# Side-chain replacements in a minibinder for a Pseudomonas DUF4440 protein

The target is a DUF4440 domain-containing protein from Pseudomonas.

Target sequence: MLNAHVHLASCLERRRCEALLKSDQAELDLLLSPKLVYMHSTGVRDNKNSFLTKLADGSLKYLSLEFSQIGAQASDDSLIVTGLMTAKVLKAGQEKAVSSLFMTVWANEELAGGRRWRLFAHQGCPKV

Starting binder: QERKLSREEVERLLRKLEADFIEAAKDLAKSAKEEGMSPEEYRKVYRLIYRSYVDWYRYILSRA

Predicted starting complex, target first:
């Protein structure tokens, strides 16, 4: 009962996970809000454009990526998702293993062409 | 702002969206059995993921 929105969240996060892993610019451009605030577990901040640029030019590349422990709560037109990211990234030519707790906010934004759930915010936290 | 998608990109993205929806529906069906969801509970959750799928389908088509 408390997990009614976990299935929606899992669907959205699966899309995000696959798109990040494949550096899928077209999918990410659709899925990410133009208002995106992306806070990395390292303390680095990105907006939509700077985040997509890092994926497009390869300065950030996910070599492996898995989201797990998905929890979700809805409030009005917002969906708050929590989970665990386990990844291997290539950043500045160096491979790094990353394990982070994350919180995302998805907004059911009213835009041209109707309403749809888009990633509005992300905050990562290192898991040591 | 929002860029147009080629016909090929639209077709690819719609195929991916459909596959993701099918997988989400399968996961829901599995959870419904394992958790003993009422029919009302099942329909509520299904409507959430289906509405998201339909909204995205129409949007992707509009970007062609």
């Amino acid at each position: 009962m408390l997990n009614a929105h976990v299935h929606l969240a899992s669907c959205l996060e699966r899309r995000r996970c696959e798109a990040l892993l494949k550096s899928d610019q077209a999918e990410l451009d659709l899925l990410l809000s133009p208002k995106l605030v992306y806070m990395h577990s390292t303390g680095v901040r990105d907006n939509k454009n700077s985040f997509l640029t890092k994926l497009a030019d390869g300065s950030l590349k996910y070599l492996s990526l898995e989201f797990s422990q998905i929890g979700a709560q809805a409030s009005d037109d917002s969906l708050i998702v929590t989970g665990l990211m386990t990844a291997k990234v290539l950043k500045a030519g160096q491979e790094k293993a990353v394990s982070s707790l994350f919180m995302t906010v998805w907004a059911n934004e009213e835009l041209a062409g109707g309403r749809r759930w888009r990633l509005f915010a992300h905050q990562g936290c290192p898991k040591v | 702002q929002e860029r147009k998608l080629s016909r090929e990109e639209v077709e690819r993205l719609l195929r991916k969206l459909e596959a993701d929806f099918i997988e989400a529906a399968k996961d829901l069906a599995k959870s419904a059995k394992e958790e003993g969801m009422s029919p009302e509970e099942y329909r509520k959750v299904y409507r959430l993921i289906y509405r998201s799928y339909v909204d995205w389908y129409r949007y992707i088509l509009s970007r062609a």

The 64-residue binder lays two helices against the target. The first runs past target H7, C11, R15, A26 and E27, forming salt bridges that include K16 to target E18 and D27 to target R14. The second reaches from target M1 and A4 to L30 and the strand carrying R115 to R118.

All structures and binding effects here come from computation, not experiment. Each variant makes replacements in the template, the best binder so far.

## 1. L28I

L28, in the first helix, rests against target H7. What does its isomer isoleucine do?

Prediction: The replacement is neutral, and the template stays. I28 keeps the contact, so either shape seems acceptable.

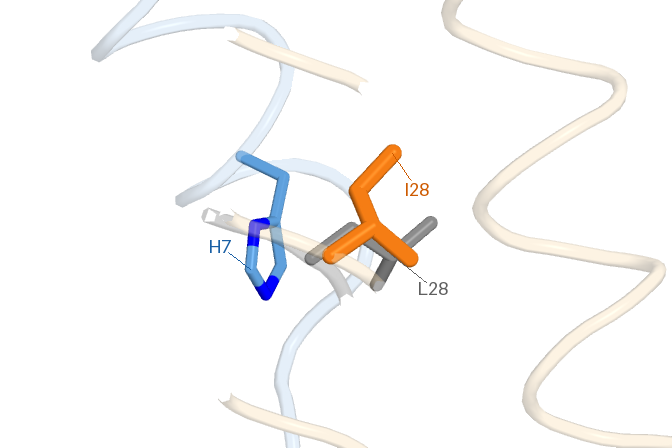
L28I beside target H7, with the old side chain gray, the new one orange and target residues blue. Throughout, dashed lines are the polar contacts of just the one model drawn; the discussion ignores those that don't recur across predictions.

## 2. L28H

Can histidine take over leucine's contact with target H7?

Prediction: This variant binds far more weakly. H28 only grazes H7. Together with L28I, this suggests that an aliphatic side chain suits the spot better than a polar ring.

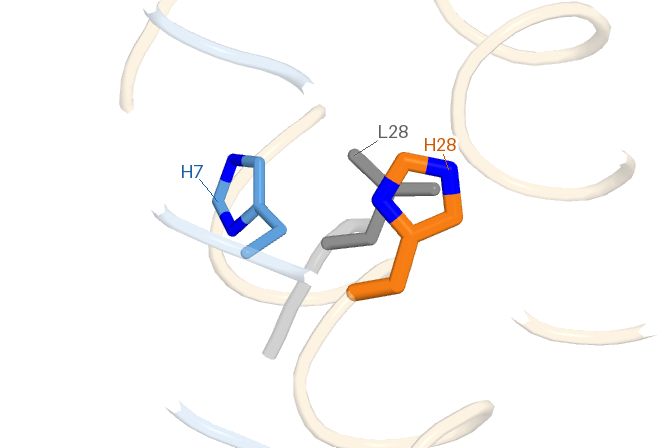
L28H beside target H7.

## 3. Y59K

Y59, in the second helix, lies against target L30 and R116. How does lysine fare?

Prediction: It is strongly deleterious. K59 touches the same residues but brings positive charge close to R116, so repulsion is a likely cause.

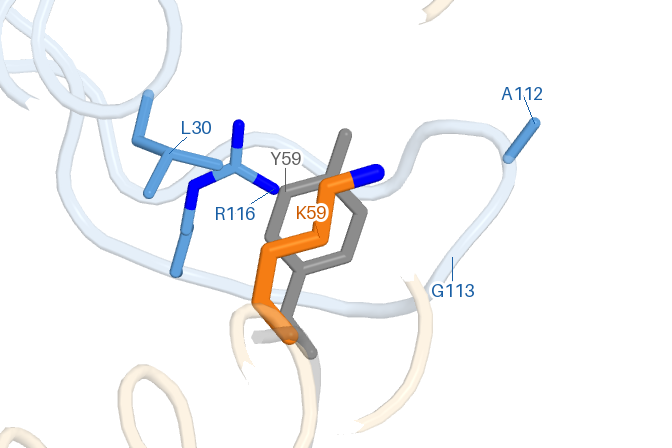
Y59K with target L30, A112, G113 and R116.

## 4. L13E/Y59W

L13, in the first helix, contacts target A26 and E27, while Y59 meets target L30 and R116. What follows from an acid at 13 and a larger ring at 59?

Prediction: The variant is far inferior by the score, with no reliable binding pose. E13 might repel target E27, or W59 might crowd its site; the effects cannot be separated.

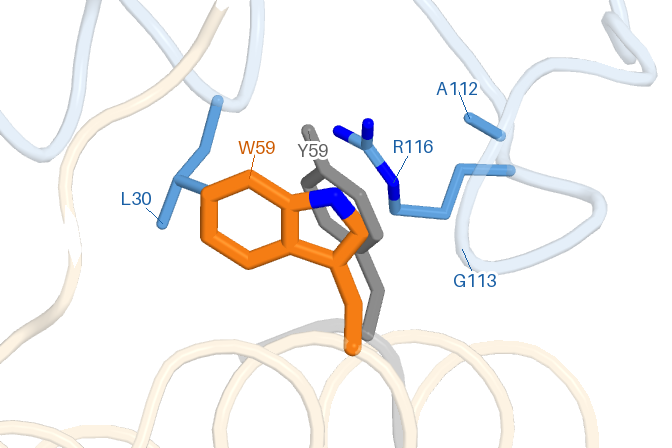
Y59W with target L30, A112, G113 and R116.

## 5. D20A

D20, in the first helix, touches target R15 and lies near target E18 and E27. What happens when it shrinks to alanine?

Prediction: The variant binds more tightly and becomes the template. A20 still touches R15, and binder L13 now reaches target L30. Relief of repulsion between acids probably outweighs the loss of binder K16's salt bridge to E27.

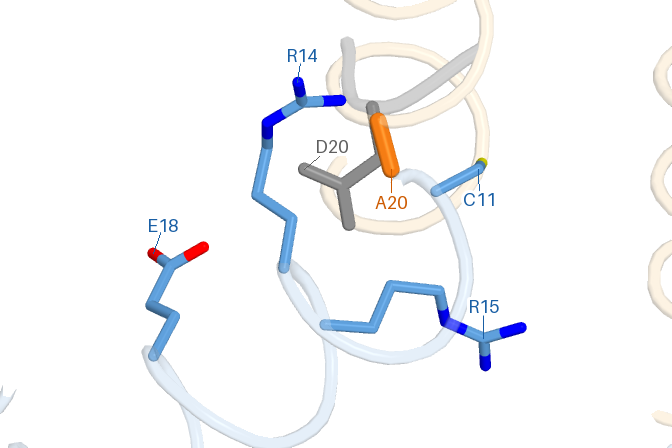
D20A with target C11, R14, R15 and E18.

## 6. E35L

E35, in the first helix, has no consistent contact with the target. What does leucine do here?

Prediction: It is severely damaging. L35 gains a contact with target L2, but binder I49 leaves target L8, and binder W56 loses contacts with target W117 and R118. The binder may sit differently, though the contacts do not show why.

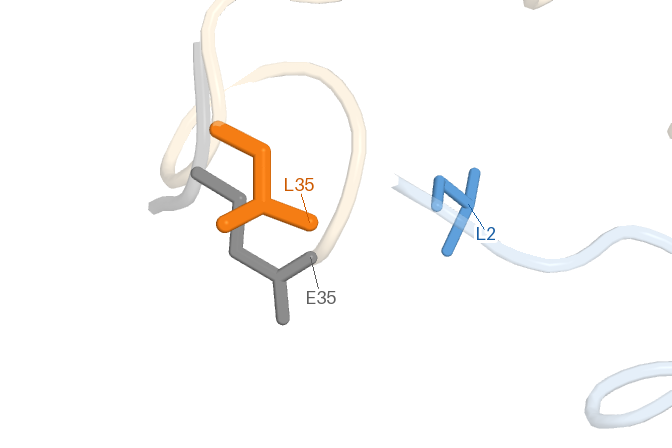
E35L beside target L2.

## 7. V45F/Y59I

V45, in the second helix, sits against target A4 and H7; Y59 touches target L30, G113 and R116. How do phenylalanine and isoleucine compare?

Prediction: The pair is far inferior by the score, and its placement is uncertain. F45 may be too bulky to fit against the target helix, but I59 could also be responsible.

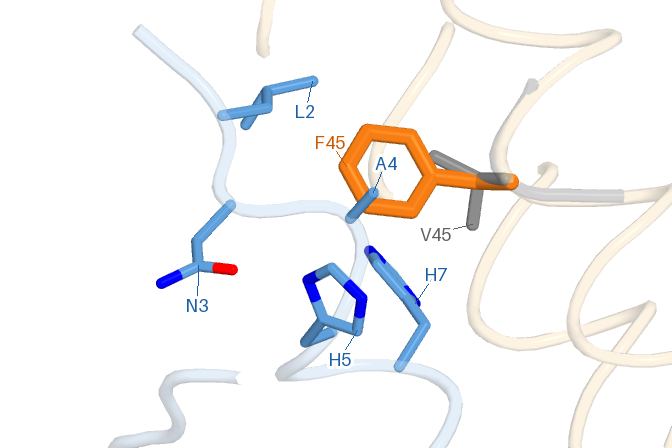
V45F overlaid on the template's pose, with target L2, N3, A4, H5 and H7.

## 8. S31G

S31, in the first helix, only brushes target H7. What comes of removing its side chain?

Prediction: Binding is weaker. G31 makes no lasting contact, and binder I49 loses target L8. Glycine's flexibility may loosen the helix.

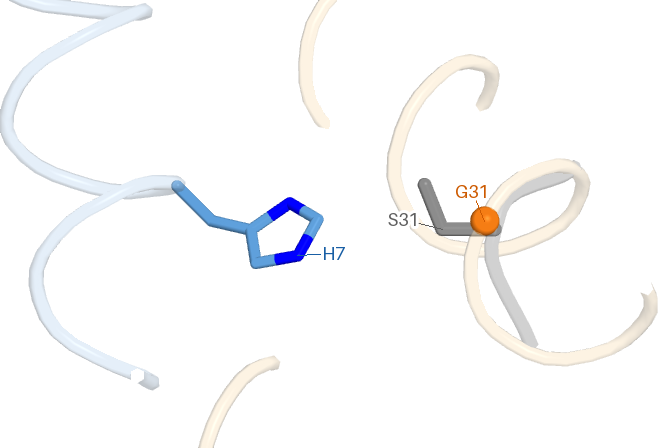
S31G beside target H7.

## 9. D55S

D55, in the second helix, lies against target R115. What is the effect of a neutral serine?

Prediction: The replacement is highly deleterious. S55 forms hydrogen bonds with target R116 and the backbone of R115, while binder W56 loses its bond to the backbone of target W117. Negative charge beside these arginines may matter more than the added bonds.

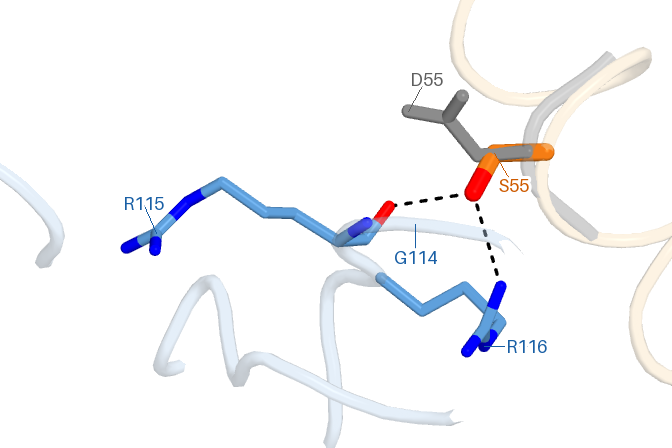
D55S with target G114, R115 and R116.

## 10. K16H/D27P

In the first helix, K16 pairs with target E18 and lies near target K22, while D27 pairs with target R14. What do histidine and proline do?

Prediction: This variant binds much more weakly, and no dependable pose emerges. Both salt bridges are at risk, and proline tends to break helices, so either replacement could be the cause.

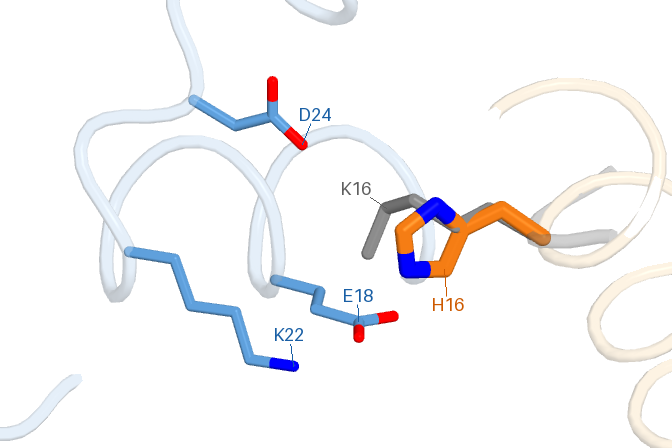
K16H overlaid on the template's pose, with target E18, K22 and D24.

## 11. V45A

V45 meets target A4 and H7. How does the smaller alanine compare?

Prediction: V45A is advantageous and joins the template. A45 keeps both contacts, and binder K44 now reaches A4. A small side chain probably lets the helices approach more closely, consistent with the result for V45F/Y59I.

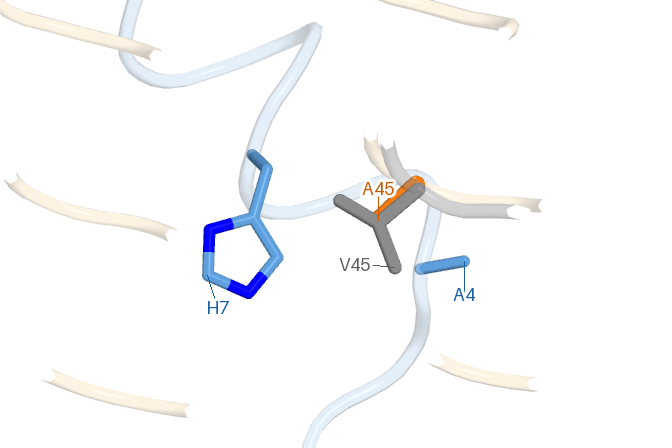
V45A with target A4 and H7.

## 12. W56T/Y59D

W56, in the second helix, contacts target R15, L30, L31, R116 and R118 and hydrogen-bonds to the backbone of W117. Y59 touches target L30, G113 and R116. What if threonine and aspartate replace these rings?

Prediction: The variant is superior by the score and is the new template. T56 only skims R15 and R116, but D59 forms salt bridges with R116 and R118. Binder E23 and R63 also gain salt bridges, to target R14 and D29 respectively. Charge pairing plausibly compensates for the lost packing, in keeping with Y59K, although neither replacement is tested alone.

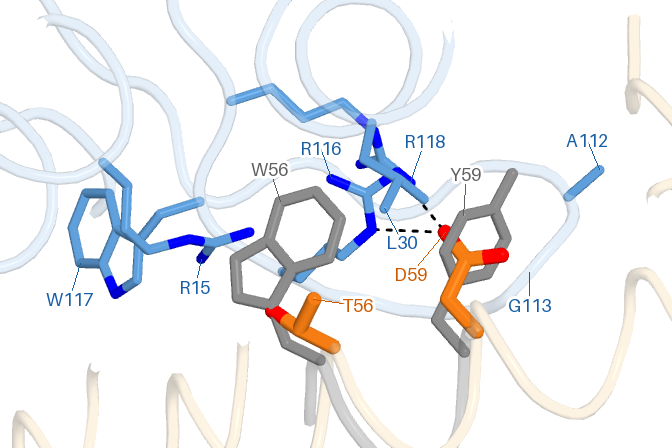
W56T/Y59D with target R15, L30, A112, G113, R116, W117 and R118.

## 13. E35K/D55V

E35 now grazes target L2, and D55 lies against target R115 and R116. What follows when lysine and valine replace the two acids?

Prediction: The pair is deleterious. K35 has no steady partner, V55 keeps only R116, and binder D59 loses its bridge to target R118. Removing an acid at either position is also unfavorable in E35L and D55S, so both may contribute.

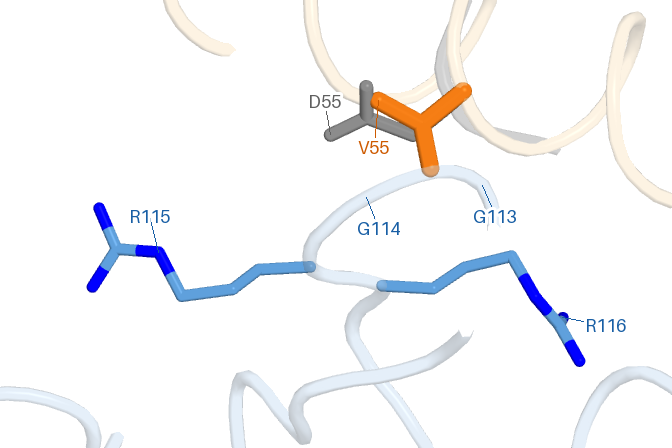
D55V with target G113, G114, R115 and R116.

## 14. K44A

K44, in the second helix, touches target A4. How does alanine perform?

Prediction: It is tolerated without clear gain, leaving the template unchanged. A44 makes only glancing contact with target M1 and A4, suggesting that the lysine contributes little.

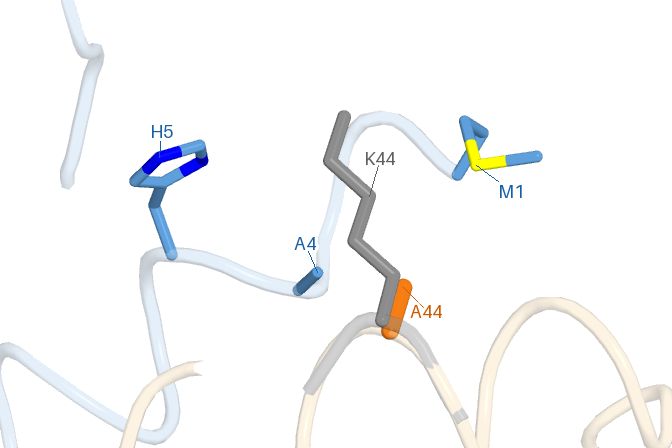
K44A with target M1, A4 and H5.

## 15. L13N/K16L

L13 rests on target A26, E27 and L30, and K16 pairs with target E18. What happens with asparagine at 13 and leucine at 16?

Prediction: Together they are very damaging, and the binder cannot be placed with confidence. Losing hydrophobic packing, the salt bridge or both could explain this.

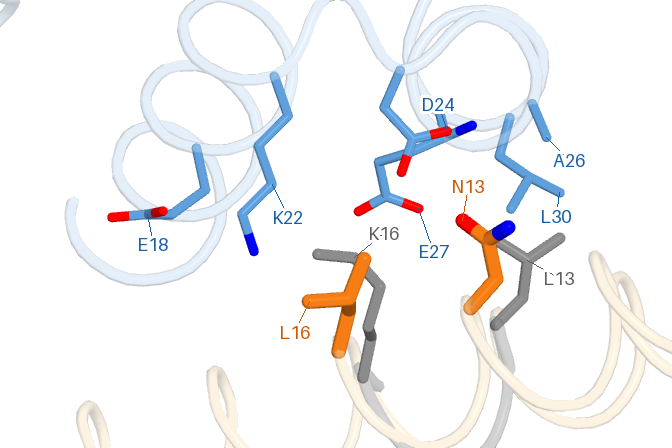
L13N/K16L with target E18, K22, D24, A26, E27 and L30.

## 16. L5F

L5, in the binder's opening loop, lightly touches target A26. What does phenylalanine change?

Prediction: The effect is neutral, and the template stands. F5 settles against target A26 and L30, but binder D59 loses its bridge to target R118; the changes may offset each other.

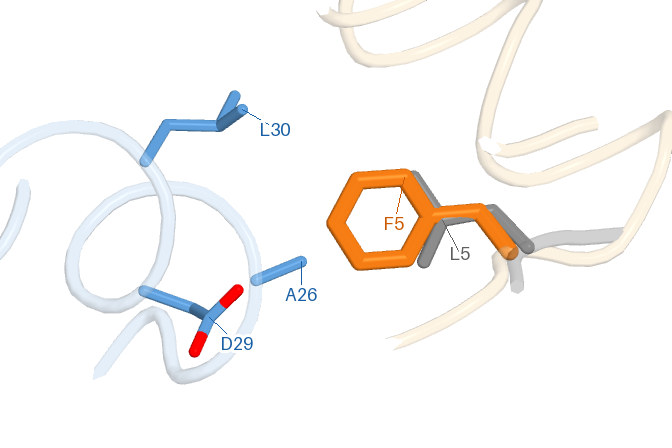
L5F with target A26, D29 and L30.

## The resulting design

The best design carries D20A/V45A/W56T/Y59D. It is far superior to the start by the score, and its interface is modelled with confidence.

Final binder: QERKLSREEVERLLRKLEAAFIEAAKDLAKSAKEEGMSPEEYRKAYRLIYRSYVDTYRDILSRA

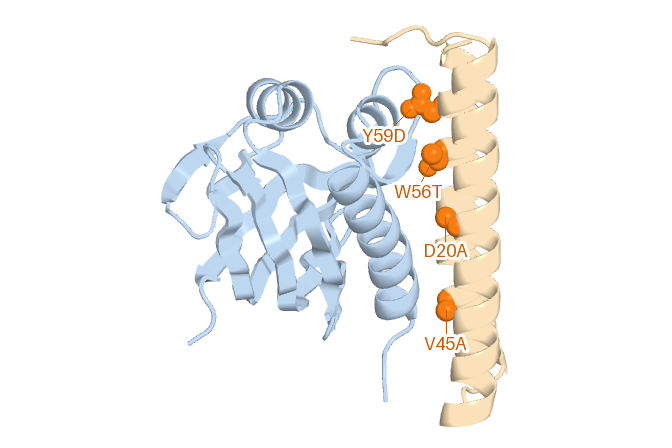
The final complex, with the target pale blue, the binder pale orange and side chains that differ from the start as orange spheres.

## What the predictions favor

Against the target's first helix, the predictions favor aliphatic side chains: leucine or isoleucine at binder position 28 and a small alanine at 45, with binder A24, L48 and I49 packing nearby. Alanine also suits position 20, close to target E18 and E27.

Beside target R115, R116 and R118, they favor acids: aspartate at 55 and, accompanied by T56, at 59. The best design also keeps L13 against target A26 and L30, K16 paired with target E18, and D27 paired with target R14, although these binder positions are probed only in double replacements.

The predictions argue against histidine at 28, glycine at 31, lysine at 59 and giving up the acid at 35 or 55. Added contacts alone do not ensure tighter predicted binding; matching charge and size appears to be the better guide.